# Design review: a minibinder against a YdeI/OmpD-associated protein

The target was a bacterial protein of the YdeI/OmpD-associated family. Its site combined a largely hydrophobic patch of helix and strand with charged loops alongside.

Target sequence: MTDLGDNLAVWHGASESVEGVPAIRAEHVQAWRDWLSANSYTVPEIWLIIHDRGAGTPSVGFHDAIEHALCFGWVDSRAVRRDHDSVYVAFAPRHPSTVWGPASRRRAERMIEAGLMRPPGQHLIDQARAAGTWEAPKDARARS

Starting binder, 63 residues: MKIKEFLELLLRYFEPPDEDITDEALKMLRQAFPEESEEIFKKYSLEEIQKLYREFYKENKKK

Here is the predicted structure of the unmutated complex.
Amino acid sequence: MTDLGDNLAVWHGASESVEGVPAIRAEHVQAWRDWLSANSYTVPEIWLIIHDRGAGTPSVGFHDAIEHALCFGWVDSRAVRRDHDSVYVAFAPRHPSTVWGPASRRRAERMIEAGLMRPPGQHLIDQARAAGTWEAPKDARARS
Amino acid sequence: MKIKEFLELLLRYFEPPDEDITDEALKMLRQAFPEESEEIFKKYSLEEIQKLYREFYKENKKK
Repeated sequence: MTDLGDNLAVWHGASESVEGVPAIRAEHVQAWRDWLSANSYTVPEIWLIIHDRGAGTPSVGFHDAIEHALCFGWVDSRAVRRDHDSVYVAFAPRHPSTVWGPASRRRAERMIEAGLMRPPGQHLIDQARAAGTWEAPKDARARS
Repeated sequence: MKIKEFLELLLRYFEPPDEDITDEALKMLRQAFPEESEEIFKKYSLEEIQKLYREFYKENKKK
């Protein structure tokens, strides 16, 4: 028996939106990973609400959010203040032609080593290797 | 906002204990708090902010 329409929800569990894009909460890493697992293939973009640590509202942190999004082939793109103790950070599928910088490569390597990388993230890495864009040949400053 | 207040804001959002603040995190904060951070990004490079944050973090690590 489903609790809410969010198992079947058109808005992927979201009750807020910014500029027509749904916004969601994730109280911790596993909640974020669960959302990505269920939705990352079908949803084109979302805002993740991140609360500051002193706010008393549990929320996955920014660095964890980007690291685990990478596992599902997703990347952060932009941020907007939500209120005095929270922000919206947009996440969307990583474009296959996006250059892999040293930070993104190291992040991916950590996720693989920990057994946390998932097929969509691995597929992007494989595509980048085949296309010669995994080892950013001229400037390694891109960090998306 | 003054540099100390800005470093406190960084600690509120970006305290993995063993990691330096990243360019991505600074970009996010600049985008989310543009008016508050304007003077900071005029006065300090990203590298300078990262160094100041490391020193500030060490002093506040007991939190």

Every structure and outcome here was computed, with each verdict set by the score of a predicted interface rather than by an experiment.

In the starting model, binder Arg12, Tyr13 and Glu15 met the loop around target Asp52 and Arg53, while the binder's second helix crossed target Phe62 and the nearby strands. Each step mutated the reference, meaning the best design so far, and its mutations were discarded unless stated otherwise.

## Step 1: Tyr13Met+Pro16Glu+Ala25Asn

These mutations came out far behind in the prediction, with no reliable placement of the binder. Binder Tyr13 had rested against target His51, Asp52 and Val87, and both Pro16 and Ala25 against target His63. Disturbing both patches at once may have left too little support.

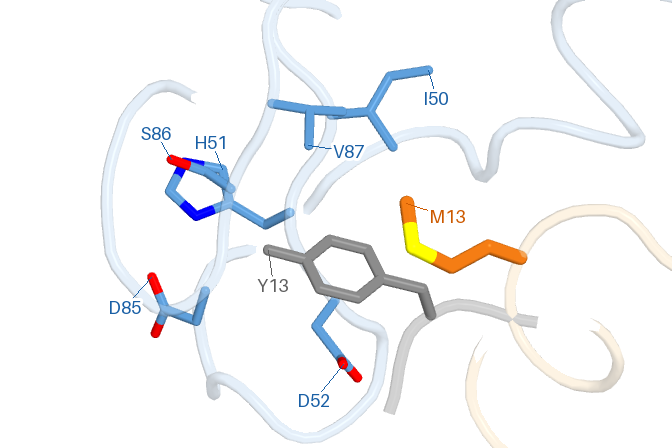
Tyr13Met is shown with the old side chain gray, the new one orange, and target residues including His51, Asp52 and Val87 blue. Only one of the repeated predictions is pictured each time, with dashes for its possible hydrogen bonds; the text follows the consensus of the predictions, so the two can differ.

## Step 2: Arg12Leu+Glu15Tyr

This pair was inferior by the score. Both new residues still touched the target loop, but the salt bridges to target Asp52 and Arg53 disappeared, as did a hydrogen bond to the target His84 backbone. Packing apparently could not replace charge pairing.

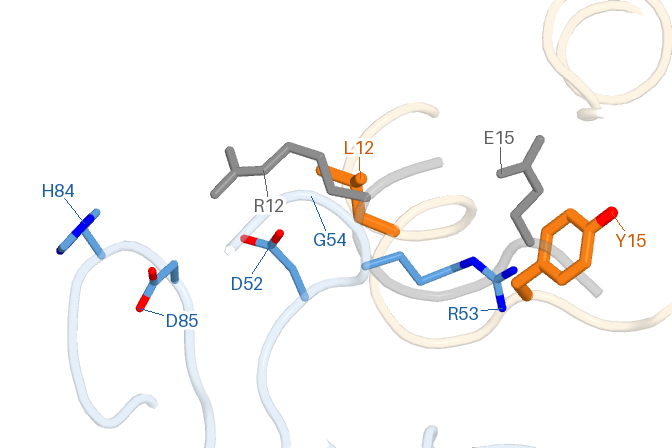
Arg12Leu+Glu15Tyr is shown beside target Asp52, Arg53 and His84.

## Step 3: Ile21His+Ala32Leu

The prediction put this variant far behind. Binder His21 reached target His63 and Ile66, and Leu32 added target Ala79 and Arg81, but the binder shifted and its Leu11 and Tyr13 lost hydrogen bonds. The added bulk may have unseated the first helix.

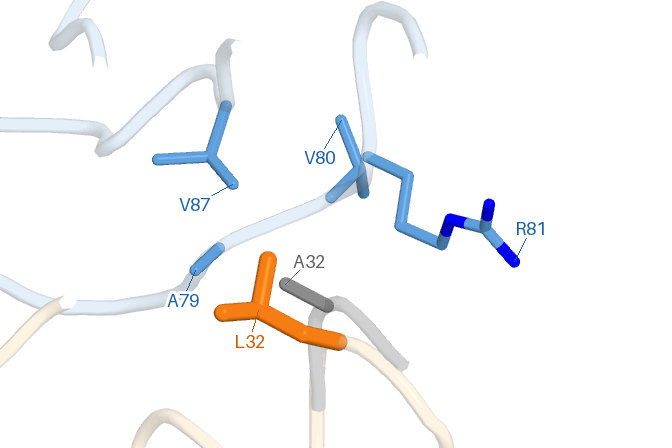
Ala32Leu is shown among target Ala79, Val80, Arg81 and Val87.

## Step 4: Glu24Gln+Met28Phe+Asn60Lys

By the score, this combination was inferior. Binder Gln24 replaced the salt bridge to target Arg107 with hydrogen bonds to it and target Asp76. Binder Phe28 spread along the target strand, while Lys60 had no lasting partner. Hydrogen bonds from the first helix were lost, perhaps offsetting the wider packing.

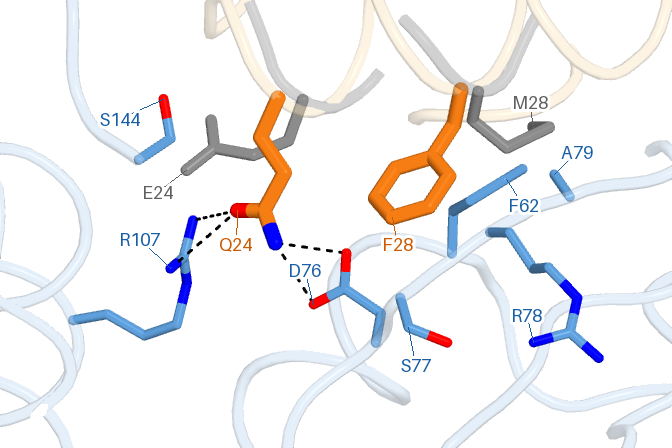
Glu24Gln+Met28Phe appears with target Phe62, Asp76, Ala79 and Arg107.

## Step 5: Pro16Leu+Glu24Phe+Gln31Arg

This set proved far inferior by the score. Binder Leu16 left target His63, Phe24 traded its salt bridge for more packing, and Arg31 hydrogen-bonded to the backbone of target Ser77 instead of Ala79. Any of these could have contributed.

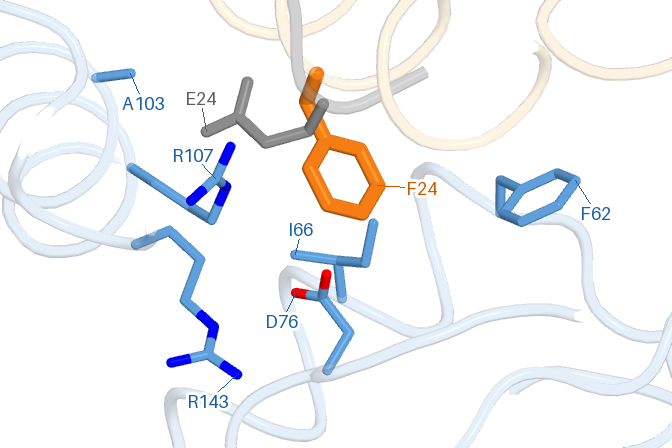
Glu24Phe is drawn with target Phe62, Ile66, Asp76 and Arg107.

## Step 6: Glu19Asp+Ile21Met

These loop mutations came out about level with the reference. Binder Asp19 made no lasting contact, while Met21 settled against target Phe62 and His63. A new salt bridge from binder Asp20 to target Arg106 may have helped balance the loss of binder Glu24's bridge and some strand packing.

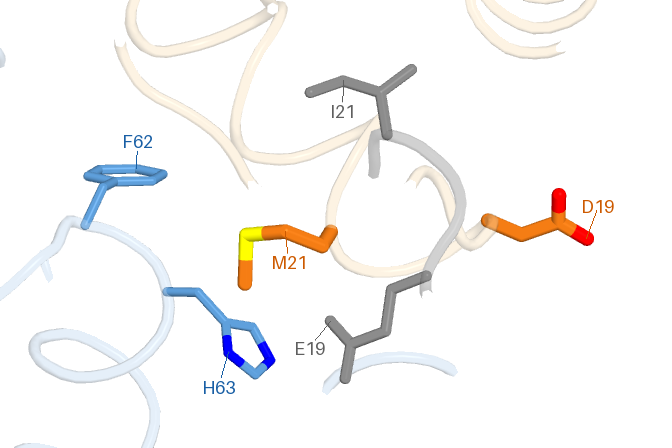
Glu19Asp+Ile21Met appears near target Phe62 and His63, with the old binder laid onto the new pose.

## Step 7: Leu11Asn+Glu24Ser+Gln31Ile

This variant came out behind in the prediction. Binder Asn11 and Ser24 lost touch with the target, Ile31 lay against target Ala79 without glutamine's hydrogen bond, and the binder moved. Serine was probably too short to reach target Phe62 or Arg107.

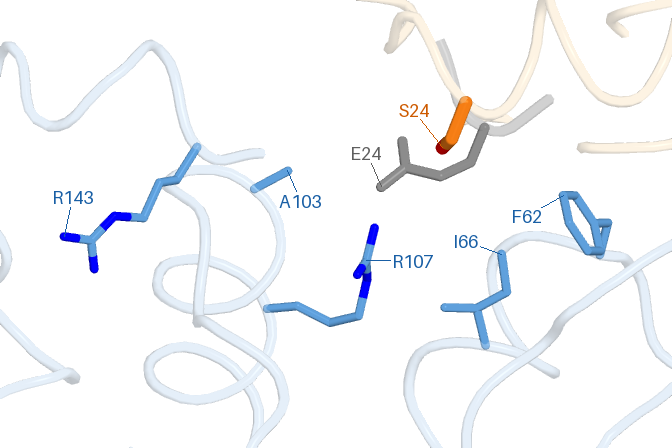
Glu24Ser is shown with target Phe62, Ile66 and Arg107.

## Step 8: Glu24Phe+Met28Ile

The score rated this second-helix pair inferior. Binder Ile28 kept methionine's partners, while Phe24 gained target Ile66 but could not form the salt bridge to target Arg107. The missing charge was a plausible cause, though branched isoleucine also tends to suit helices less well.

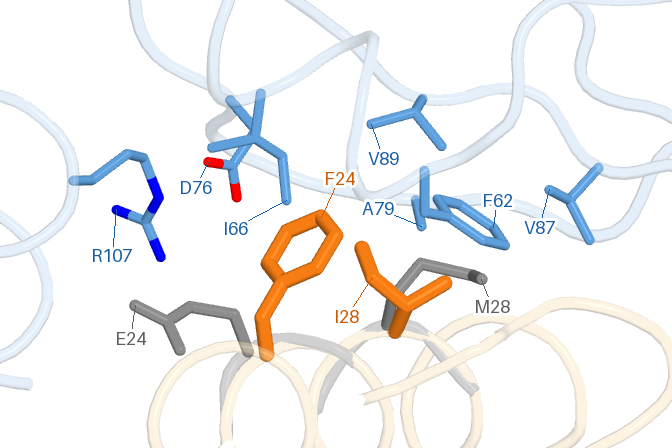
Glu24Phe+Met28Ile appears with target Phe62, Ile66, Ala79, Val89 and Arg107.

## Step 9: Tyr13Asn+Ile21Gln+Ala32Ile

Together these fell far behind in the prediction, and no dependable complex emerged. Small, polar asparagine may have failed to replace the binder's Tyr13 ring, or isoleucine may have crowded the spot where binder Ala32 had met target Val80 and Val87.

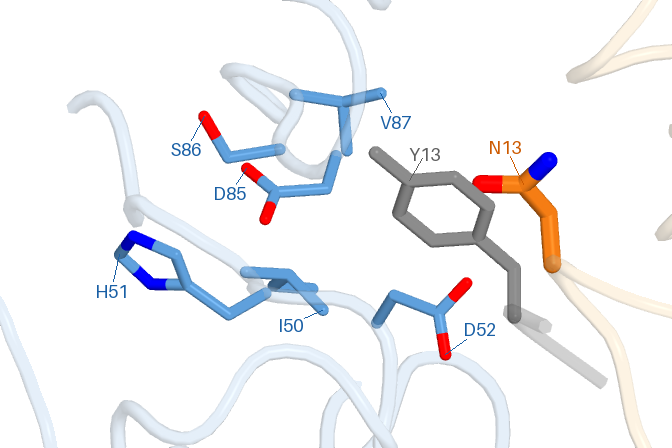
Tyr13Asn is drawn near target His51, Asp52, Ser86 and Val87.

## Step 10: Tyr13Phe+Glu36Ser

This pair was inferior by the score. Binder Phe13 kept the ring packing but, lacking a hydroxyl, lost the hydrogen bond to the target Ser86 backbone. In the binder's third helix, Ser36 gave up the salt bridge to target Arg81. Either polar loss could have mattered.

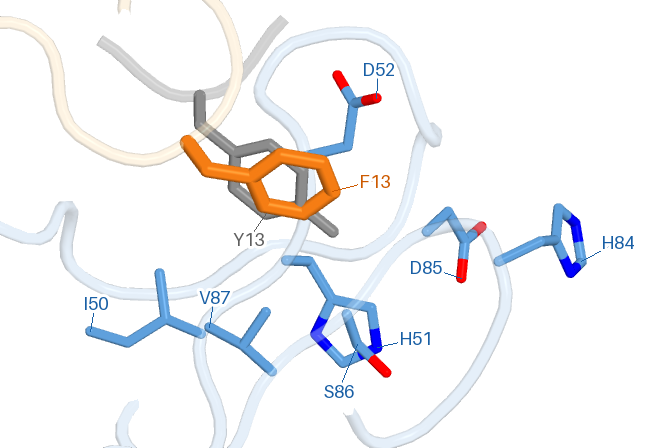
Tyr13Phe is shown among target His51, Asp52, Asp85, Ser86 and Val87.

## Step 11: Arg12Val+Tyr13Asn

These adjacent mutations came out far behind, and the prediction could not place the binder with confidence. They removed the charge that had paired with target Asp52 and the ring beside it, suggesting that this end of the first helix served as an anchor.

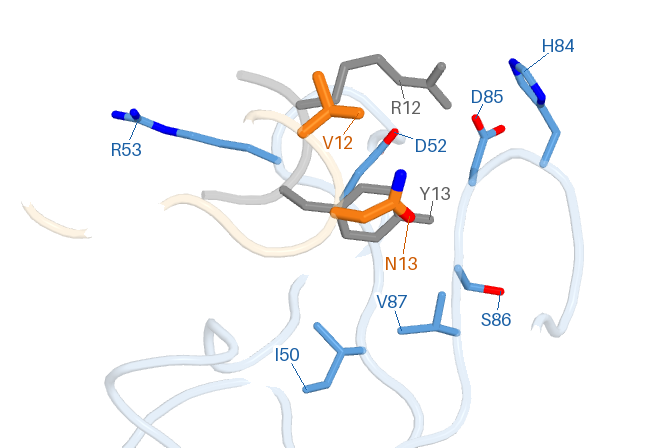
Arg12Val+Tyr13Asn appears with target Asp52, Arg53, His84 and Val87.

## Step 12: Arg12Gln+Glu24Val+Lys27His

By the score, this set was far inferior. Binder Gln12 and Val24 still packed against the target but lost the salt bridges to target Asp52 and Arg107, which probably hurt. Binder position 27 had no stable partner before or after.

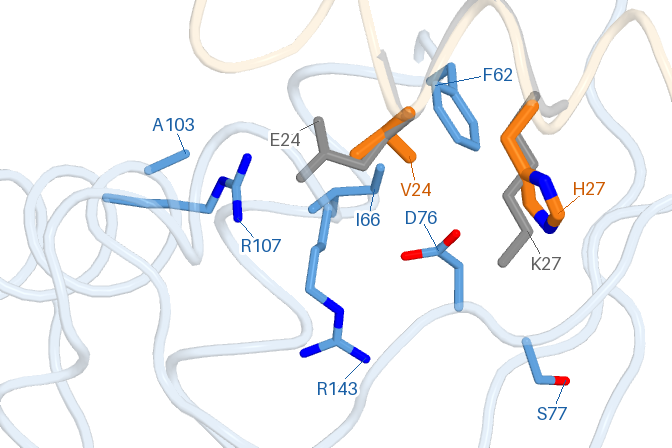
Glu24Val+Lys27His is drawn with target Phe62, Ile66, Ser77 and Arg107.

## Step 13: Phe33Tyr+Asn60Lys

This pair came out ahead in the prediction and became the reference. Binder Tyr33, in a loop, stayed against target Arg81 but left target Val87, and Lys60 in the fourth helix made no lasting contact. The contacts did not explain the gain, and neither mutation was tested alone.

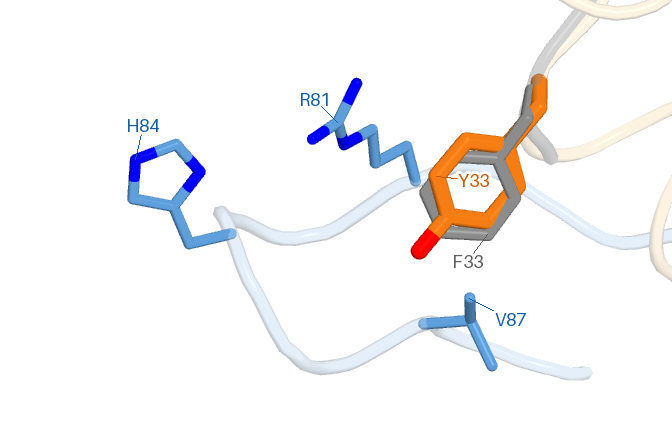
Phe33Tyr is shown beside target Arg81, His84 and Val87.

## Step 14: Lys2Thr+Met28Phe+Arg54Glu

Against the new reference, this variant was far inferior by the score. Binder positions 2 and 54 stayed off the interface. Binder Phe28 added target Val87, but binder Thr22 lost target His63 and Glu24 lost target Phe62, as though the rigid ring had lifted its neighbours away.

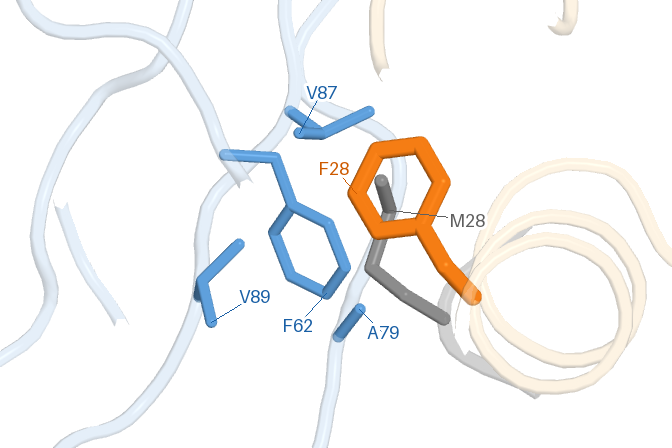
Met28Phe appears among target Phe62, Ala79, Val87 and Val89.

## Step 15: Lys2Thr+Asp18Glu

These mutations left the score essentially unchanged. Binder Thr2 made no stable contact, while the longer Glu18 hydrogen-bonded to target His63, which aspartate had only grazed. The added bond brought no evident benefit.

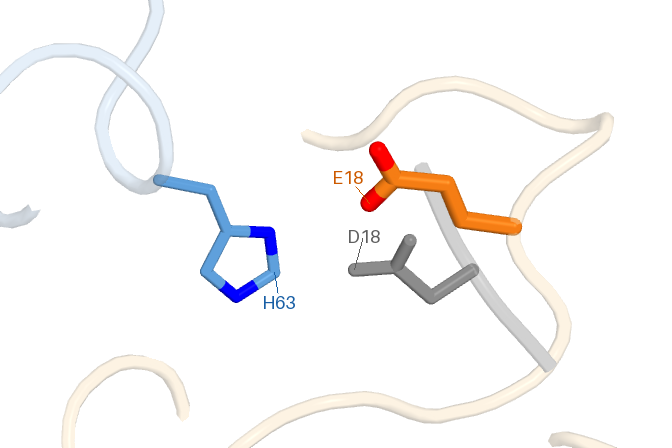
Asp18Glu is drawn beside target His63.

## Step 16: Asp18Glu+Met28Phe

The prediction placed this pair far behind. Binder Glu18 had no lasting partner, Phe28 exchanged target Ala79 for Val87, and binder Ala25 lost target Phe62 and His63. Since Asp18Glu had been tolerated in step 15, phenylalanine was the likelier cause.

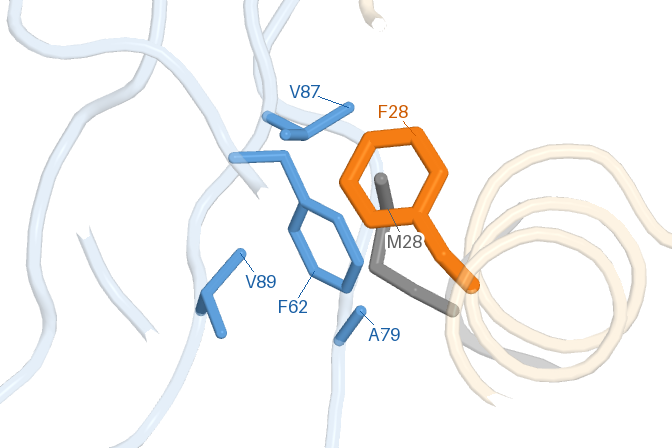
Met28Phe is shown with target Phe62, Ala79, Val87 and Val89.

## Step 17: Leu11Phe+Glu15Asp

This combination was far inferior by the score. Binder Phe11 leaned on target Arg53, and Asp15 formed a salt bridge to it that Glu15 lacked in the current reference. However, binder Arg12, Phe14 and Ala25 lost contacts with target His84, His63 and Phe62 respectively, possibly outweighing those gains.

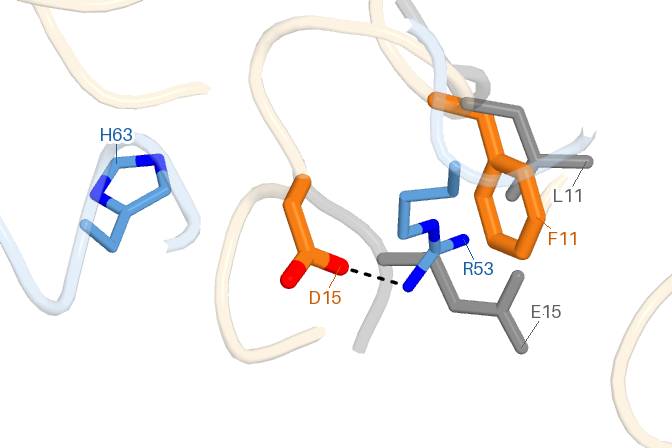
Leu11Phe+Glu15Asp appears near target Arg53 and His63, with the old binder laid onto the new pose.

## Step 18: Tyr13Ser+Gln31Asn+Tyr33Val

This set came out far behind in the prediction, leaving the binder's position uncertain. Each mutation shortened a side chain that had touched the target, presumably weakening the fit around target Val87, Ala79 and Arg81 together.

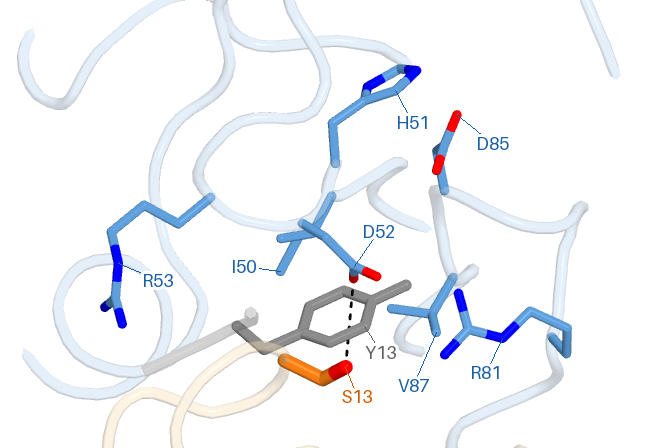
Tyr13Ser is drawn with target His51, Asp52, Arg81 and Val87.

## Step 19: Glu15Asp+Pro17Glu+Asp18Glu

These loop mutations were superior by the score and were kept. Binder Asp15 again formed a salt bridge with target Arg53. Binder Glu17 and Glu18 had no stable partners, but Glu19 gained a hydrogen bond to target His63, which Ala25 left, and Glu24 reached target Ile66. Replacing proline may have let the loop settle differently, though no mutation's share was isolated.

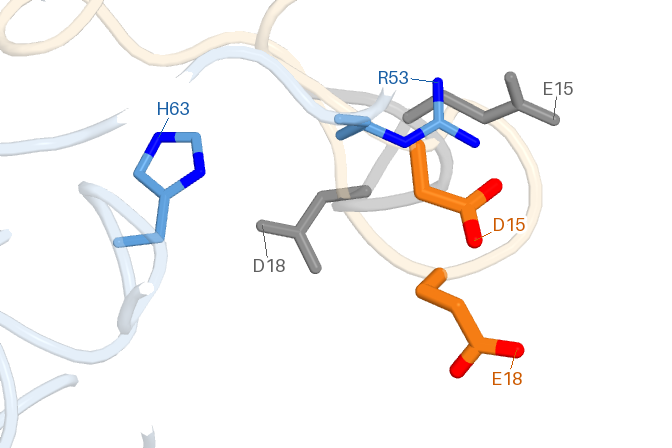
Glu15Asp+Asp18Glu is shown with target Arg53 and His63.

## Final design: Glu15Asp+Pro17Glu+Asp18Glu+Phe33Tyr+Asn60Lys

The best design combined steps 13 and 19. It came out far ahead of the start in the prediction, with a confidently modelled interface.

Final sequence: MKIKEFLELLLRYFDPEEEDITDEALKMLRQAYPEESEEIFKKYSLEEIQKLYREFYKEKKKK

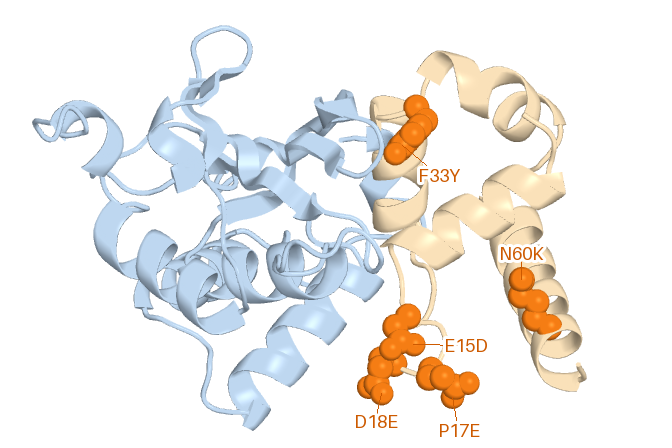
The final complex is shown with the target pale blue, the binder pale orange, and side chains that differ from the start as orange spheres.

## What the predictions favored

At the end of the binder's first helix, the predictions favored a positive Arg12 facing target Asp52 and an aromatic residue at 13, preferably tyrosine. Every variant without that ring lacked a reliable pose. In the following loop, they favored an acid at 15 facing target Arg53, with Phe14 and Thr22, never varied, against target His63.

Along the second helix, they favored an acidic Glu24 near target Arg107, a flexible Met28 against target Phe62, Ala79 and Val89, a hydrogen-bonding Gln31 and a small Ala32. Binder Tyr33 and Glu36 met target Arg81 with a ring and an opposite charge.

Because mutations always came in groups, these preferences remained inferences. The predictions went against designs that neutralized salt-bridging residues, removed the ring at binder position 13 or added bulk at 28 or 32, even when new contacts appeared. The designs that advanced kept those central residues and changed the loops and periphery.